User: The target is rare lipoprotein A from Crossiella, possibly just one domain of it.

Target sequence: MPRRLFPLLAATTLLLAGPGVAAADPSGPPVLDCKASWYGVEGQPDRMTAYGERFDRLAMTTGARDWGHNTLLRVTWTGTGKSVEVRVNDFSPNAEAHPERCVNLTWAAFGALAPQSAGVLPVRVERLN

Starting binder sequence: VGTLYEEVVKKVEENELEPSGKVYEFEIEFMMDGEELKHIADFELAEEDGEIVVYNISPSPIQ

Predicted complex (target, then binder):
């Protein structure tokens, strides 16, 4: 068998180049206007999040579909301009049931914006990292 | 009238709901912060160690 090597191996070596390759860091949209809901009602048993974290209804975290694990977001209630910073640690809300919602905030994170009885808010979501 | 969690559990039991991979939706009356509210409650069911558990309970006002 001929010992000829194809240039594919050289291309593979270039793909292993370190940080700074733009394709290695897809981040989701920099800005999105949508609705925010909340979860983590008192009494509900805590489950592991979709990313394997212990859920903590008092942490400044959120479920999201459009941003990956550990993305930092600023969520602004558009009616008042109040905002909260949250870290993505779960995959929710359900897109089929709630296509208009983009974040499902913890009880505490939502409460920084509005009373939990408001249930759902119009928000602007900004990716911070 | 109980808490949101307690009233959701009642709906699951009354309707004999099973895990389905779908979101369940019910109009539910409950107490929150000393107030009686009527909201749509969304939730999901899973089976963990042979038990049905409720998760992702999220209330929203009735429109």
């Amino acid at each position: 068998m001929p010992r000829r090597l194809f240039p594919l191996l050289a291309a593979t070596t270039l793909l292993l180049a370190g940080p700074g390759v733009a394709a290695a860091d897809p981040s989701g949209p920099p800005v999105l206007d949508c609705k925010a809901s909340w979860y983590g009602v008192e009494g509900q048993p805590d489950r592991m999040t979709a990313y394997g974290e212990r859920f903590d209804r008092l942490a400044m975290t959120t479920g999201a579909r459009d941003w990956g694990h550990n993305t930092l977001l600023r969520v602004t209630w558009t009616g008042t301009g109040k905002s909260v910073e949250v870290r993505v640690n779960d995959f929710s809300p359900n897109a089929e049931a709630h296509p208009e919602r983009c974040v499902n905030l913890t009880w505490a994170a939502f409460g920084a914006l509005a009373p939990q009885s408001a249930g759902v808010l119009p928000v602007r979501v900004e990716r911070l990292n | 009238v109980g808490t949101l969690y307690e009233e959701v559990v009642k709906k699951v039991e009354e309707n004999e709901l099973e895990p389905s991979g779908k979101v369940y939706e019910f109009e539910i009356e409950f107490m929150m912060d000393g107030e009686e509210l009527k909201h749509i409650a969304d939730f999901e069911l899973a089976e963990e160690d042979g038990e049905i558990v409720v998760y992702n309970i999220s209330p929203s006002p009735i429109q």

Model: All the structures and binding effects I describe come from computational prediction, not from laboratory testing.

User: The binder's Ala46, in its second strand, only grazes the target's Arg47. Would Ala46Pro be a step backward?

Model: Yes, predicted binding worsens sharply. The variant has no reliable placement on the target. Proline lacks a backbone NH and restricts the chain's shape, so it probably disrupts the strand.

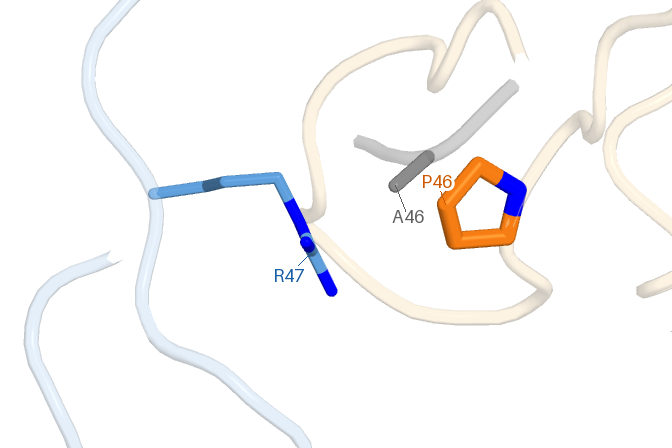
Ala46Pro near the target's Arg47, with the old side chain in gray, the new one in orange and target residues in blue. Here and below, any dashes link polar atoms that lie close in one sampled model; the text counts only contacts that most of the models share.

User: Tyr55, in the binder's third strand, rests against the target's Arg47. Is Tyr55Lys worth synthesizing if I want tighter binding?

Model: No, it is predicted to bind much more weakly. Lysine still touches Arg47, but puts one positive charge beside another, and repulsion likely replaces a favorable contact with the ring. The binder's Val54 gains a backbone hydrogen bond to the target's Gln44, while its Ile57 loses one and its Glu48 stops nestling against Arg47.

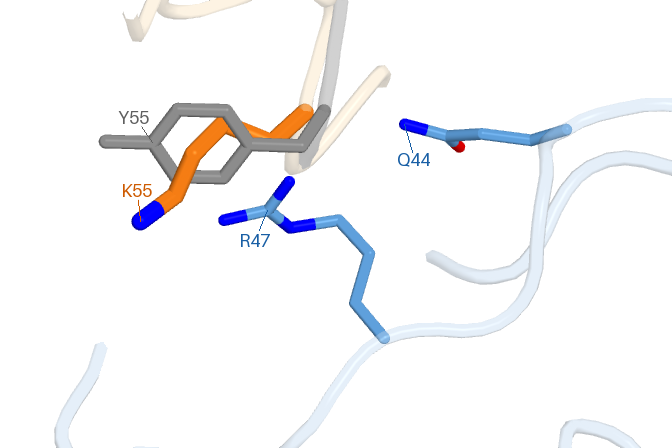
Tyr55Lys with the target's Gln44 and Arg47.

User: Tyr5, in the binder's first helix, lies over the target's Gly43, Gln44 and Pro45. Rank Tyr5Asn against the best design so far: which binds more strongly?

Model: The best design so far, still the starting one, is predicted to be far stronger. Where the variant would sit is uncertain. A small polar amide probably cannot cover this target loop as a broad ring does.

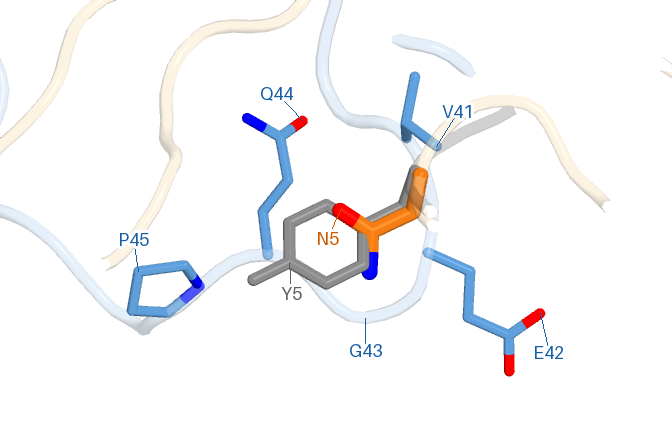
Tyr5Asn beside the target loop from Val41 to Pro45.

User: Glu25, in the binder's first strand, just brushes the target's His98. Is Glu25Asp an upgrade?

Model: No, more of a sidegrade in the predictions. Aspartate keeps the charge on a shorter side chain and makes no consistent contact with the target. The original touch apparently contributes little, and Glu25 stays.

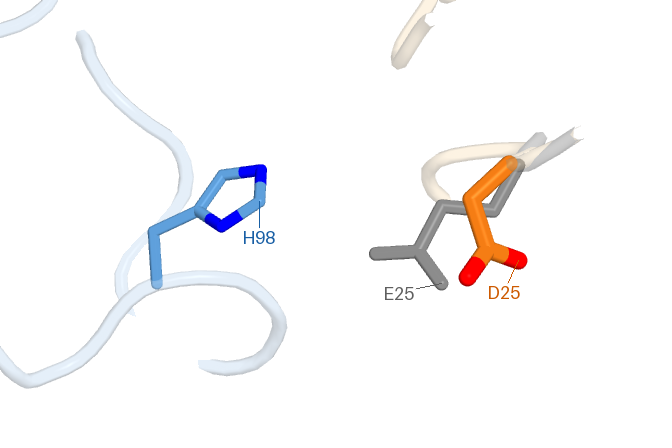
Glu25Asp near the target's His98.

User: Ile57, in a binder loop, sits against the target's Val41 and Gln44 and makes a backbone hydrogen bond to Gln44. Should Ile57Asn be considered a downgrade?

Model: Yes, a large predicted downgrade. No dependable binding arrangement emerges. Asparagine is polar, so it is likely a poor partner for the greasy side chain of Val41.

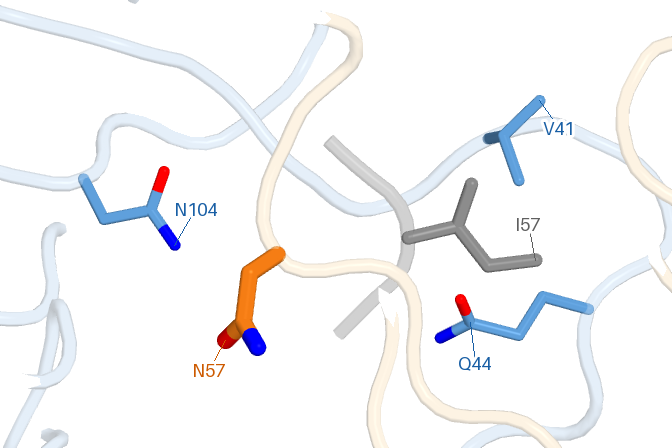
Ile57Asn, laid onto the earlier design's pose, with the target's Val41, Gln44 and Asn104.

User: Asp42, in the binder's second strand, touches and hydrogen-bonds to the target's His98 and forms a salt bridge with its Arg101. Before I order Asp42Gln, does it hurt binding?

Model: Yes, predicted binding suffers badly. Glutamine keeps both interactions with His98, but being neutral, it cannot form the salt bridge. A new hydrogen bond from the binder's Ser60 to Arg101 does not make up the difference, which suggests that the negative charge matters.

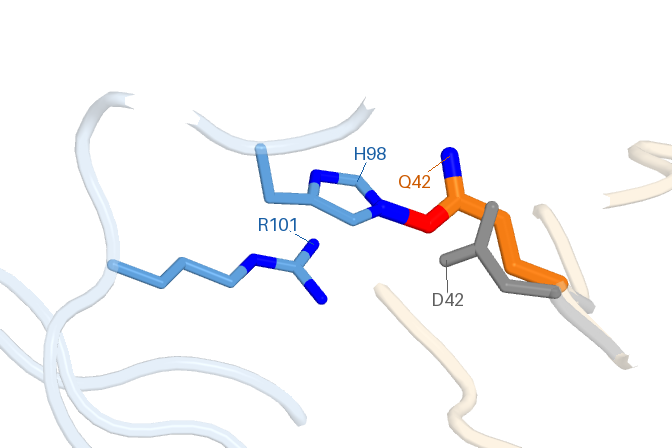
Asp42Gln with the target's His98 and Arg101.

User: Back to the binder's Ile57, which meets the target's Val41 and Gln44. Would Ile57Ala be a step backward?

Model: Yes, a long step backward in the model. Alanine only skims the target from Trp38 to Val41 and at Gln44, and the backbone hydrogen bond is gone. Being nonpolar seems insufficient without the bulk to fill the space.

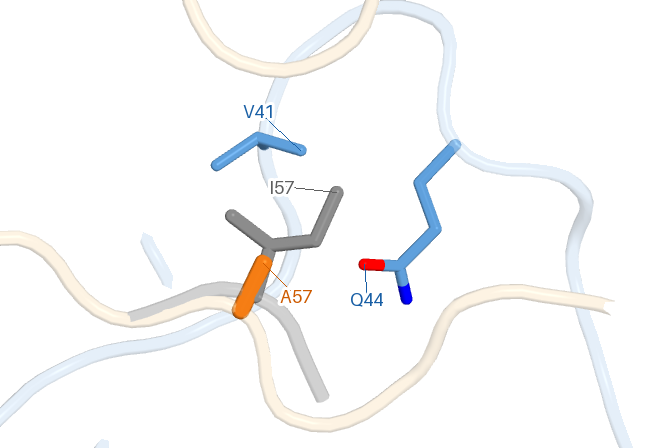
Ile57Ala with the target's Val41 and Gln44.

User: Threonine branches like the isoleucine that sits against the target's Val41 and Gln44. Is the binder variant Ile57Thr worth synthesizing?

Model: No, its expected binding is much weaker. Threonine still touches Val41 and makes a hydrogen bond to Gln44, but the snug fit against Gln44 and the original backbone bond are lost. Branching alone apparently cannot replace isoleucine's larger hydrophobic surface.

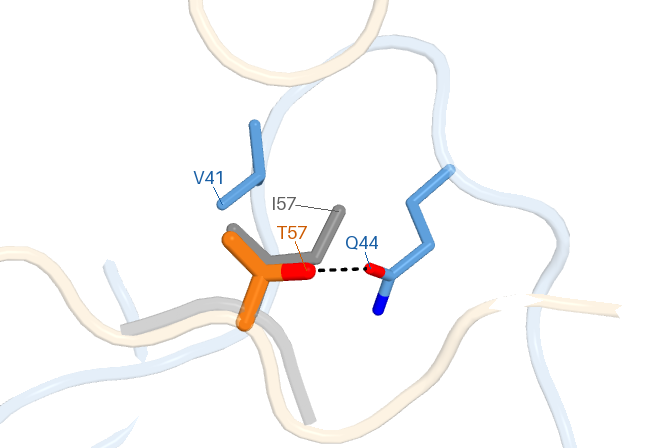
Ile57Thr with the target's Val41 and Gln44.

User: Asn56, in the same binder loop, leans on the target's Tyr39 and makes a backbone hydrogen bond to its Gln44. How does Asn56Lys rank against the best design so far?

Model: The variant is predicted to be stronger and becomes the best design so far. Lysine keeps both interactions and reaches further across the target, touching Ser92, forming a salt bridge with Asp90 and hydrogen-bonding to the backbone of Phe91. The gain likely comes from a long chain delivering a positive charge to an acidic spot.

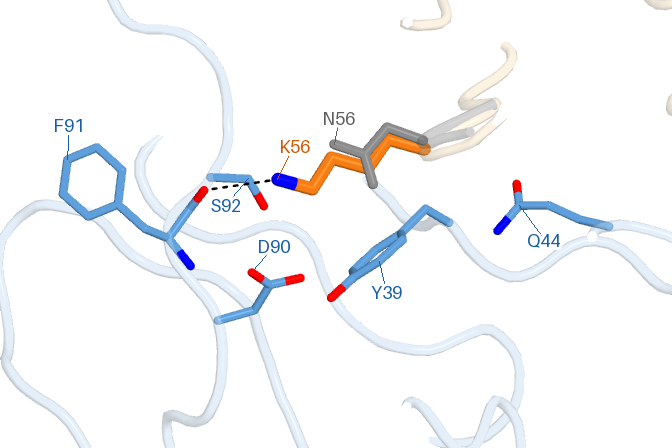
Asn56Lys with the target's Tyr39, Gln44, Asp90, Phe91 and Ser92.

User: Pro61, in a loop near the binder's end, contacts the target's Ala118. With Lys56 in place, is Pro61Val an upgrade?

Model: No, it is predicted to be a major downgrade. Valine still touches Ala118, so the contacts do not explain the drop. Proline's rigidity may help hold this end of the binder in shape.

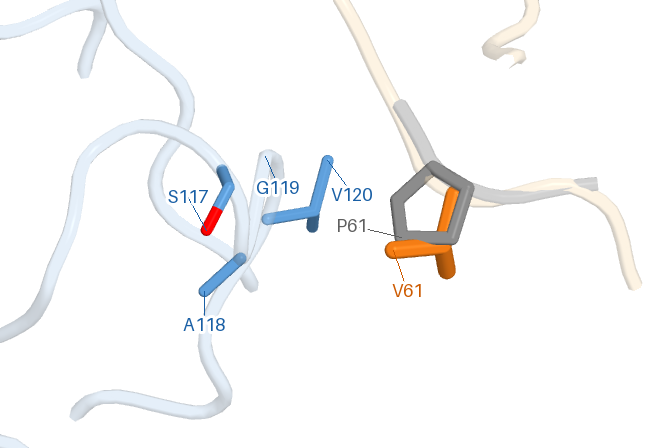
Pro61Val beside the target's Ser117, Ala118, Gly119 and Val120.

User: In the Lys56 design, the binder's Ile57 touches the target's Val41 and keeps its backbone hydrogen bond to Gln44. Should Ile57Lys count as a downgrade?

Model: Yes, a severe one by prediction. The variant cannot be positioned on the target with any certainty. Lysine has length, but its charge probably suits Val41 poorly. Together with asparagine, alanine and threonine, it points to a need for both bulk and hydrophobicity here.

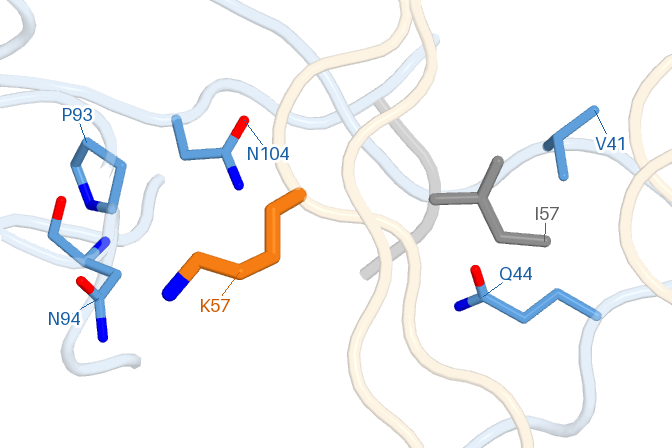
Ile57Lys, laid onto the earlier design's pose, with the target's Val41, Gln44, Pro93, Asn94 and Asn104.

User: Glu48, in the binder's second strand, lies against the target's Arg47 and forms a salt bridge with it. Before Glu48Ala goes on the order sheet, does it hurt binding?

Model: Yes, computed binding suffers, though less than with the other losses so far. Alanine hardly reaches Arg47 and has no charge to pair with it. The salt bridge and close contact appear useful, so Glu48 stays.

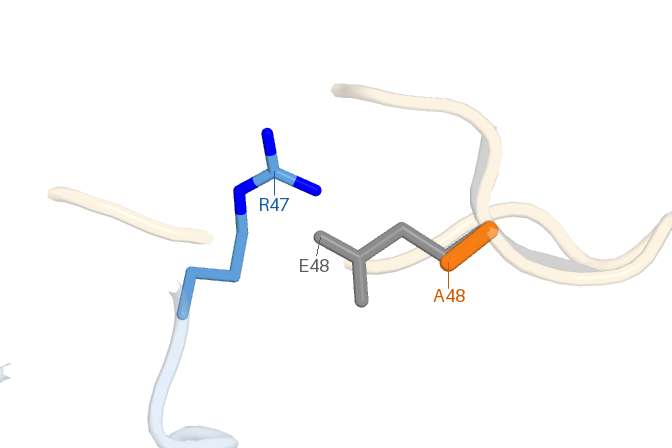
Glu48Ala with the target's Arg47.

User: The binder's Tyr5 still covers the target's Gly43, Gln44 and Pro45. Would Tyr5Ser be a step backward?

Model: Yes, modelled binding worsens greatly. Serine makes only glancing contact with the target from Val41 to Gln44. It retains a hydroxyl, so this result and the asparagine one suggest that the large ring is what counts.

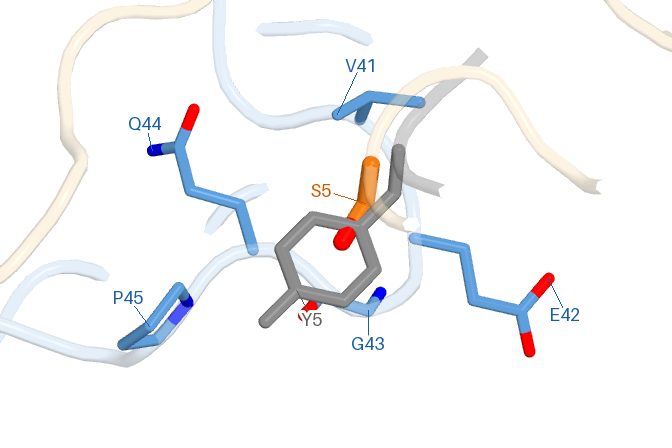
Tyr5Ser beside the target loop from Val41 to Pro45.

User: The binder's Tyr55 still rests on the target's Arg47. Is Tyr55Trp worth synthesizing for tighter binding?

Model: Yes, likely worth it: predicted binding improves, and this variant, which also carries Lys56, becomes the best design so far. Tryptophan keeps the Arg47 contact and adds the target's Tyr39, Gln44 and Phe55. Its larger ring system probably fills more of this partly aromatic patch, without the repulsion lysine brings.

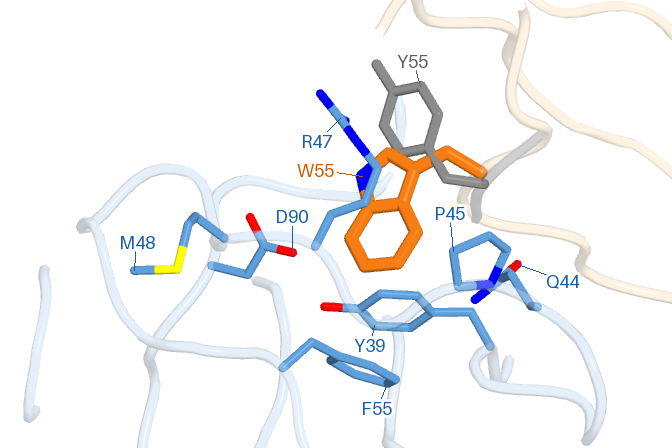
Tyr55Trp with the target's Tyr39, Gln44, Pro45, Arg47, Met48, Phe55 and Asp90.

User: Leu37, in the binder's second strand, touches the target's Ser117. Which binds more strongly, Leu37Phe or the best design so far?

Model: Neither; they look equivalent in the predictions. Phenylalanine touches Ser117 too and finds no new partner, so the extra bulk seems tolerated but unused. Leu37 stays.

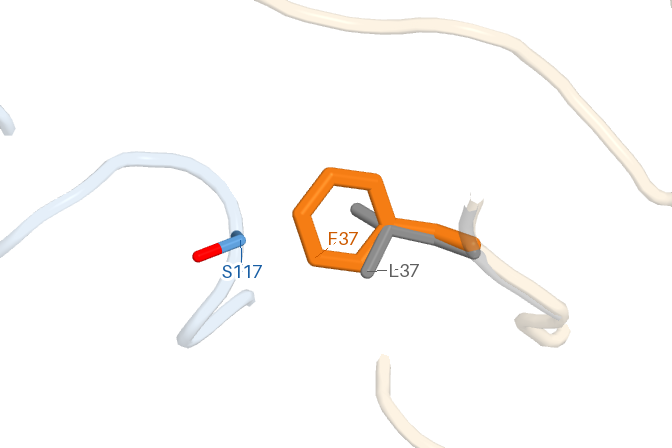
Leu37Phe with the target's Ser117.

User: The binder's Asp42 still touches and hydrogen-bonds to the target's His98 and pairs with its Arg101. Is Asp42His an upgrade?

Model: No, a steep predicted downgrade. Histidine stays against His98 but loses both the hydrogen bond and the salt bridge, and the binder's Lys56 loses contact with the target's Ser92. As with glutamine, the missing negative charge is the likely common cause.

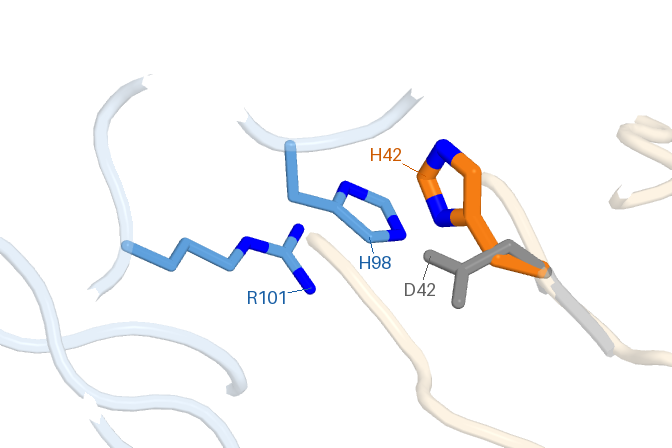
Asp42His with the target's His98 and Arg101.

User: Which design is best overall?

Model: The one carrying Asn56Lys and Tyr55Trp. It is predicted to bind far better than the starting design, and its interface is modelled with confidence.

Final binder sequence: VGTLYEEVVKKVEENELEPSGKVYEFEIEFMMDGEELKHIADFELAEEDGEIVVWKISPSPIQ

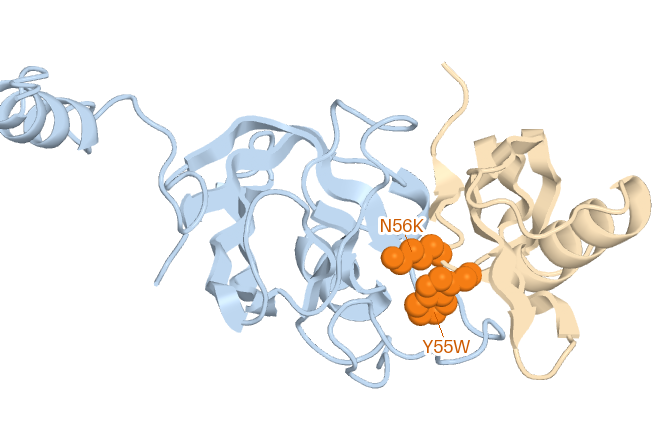
The whole final complex, with the target in pale blue, the binder in pale orange and the side chains of Tyr55Trp and Asn56Lys as orange spheres.

User: What does this target want from a binder?

Model: The predictions favor three neighboring binder residues with distinct jobs. Position 55 does best with a large aromatic against the target's Tyr39, Gln44, Arg47 and Phe55. Position 56 suits a long, positive side chain that reaches the target's Asp90. Position 57 needs a bulky hydrophobic one, isoleucine among those tried, against the target's Val41. The backbones of binder residues 56 and 57 also hydrogen-bond to the target's Gln44.

Around them, the predictions favor a broad ring at binder position 5 over the target's Gly43 and Gln44, and proline at 61 beside its Ala118. They also favor acids facing the target's arginines: Asp42 for Arg101 and, less critically, Glu48 for Arg47. Binder positions 25 and 37 tolerate the conservative changes tried. Other contacts, such as the binder's Met32 and Pro59 on the target's Trp38, remain untested.

The predictions argue against proline in the strand at binder position 46, a positive charge at 55, small or polar side chains at 5 and 57, and removing the negative charge at 42 or 48.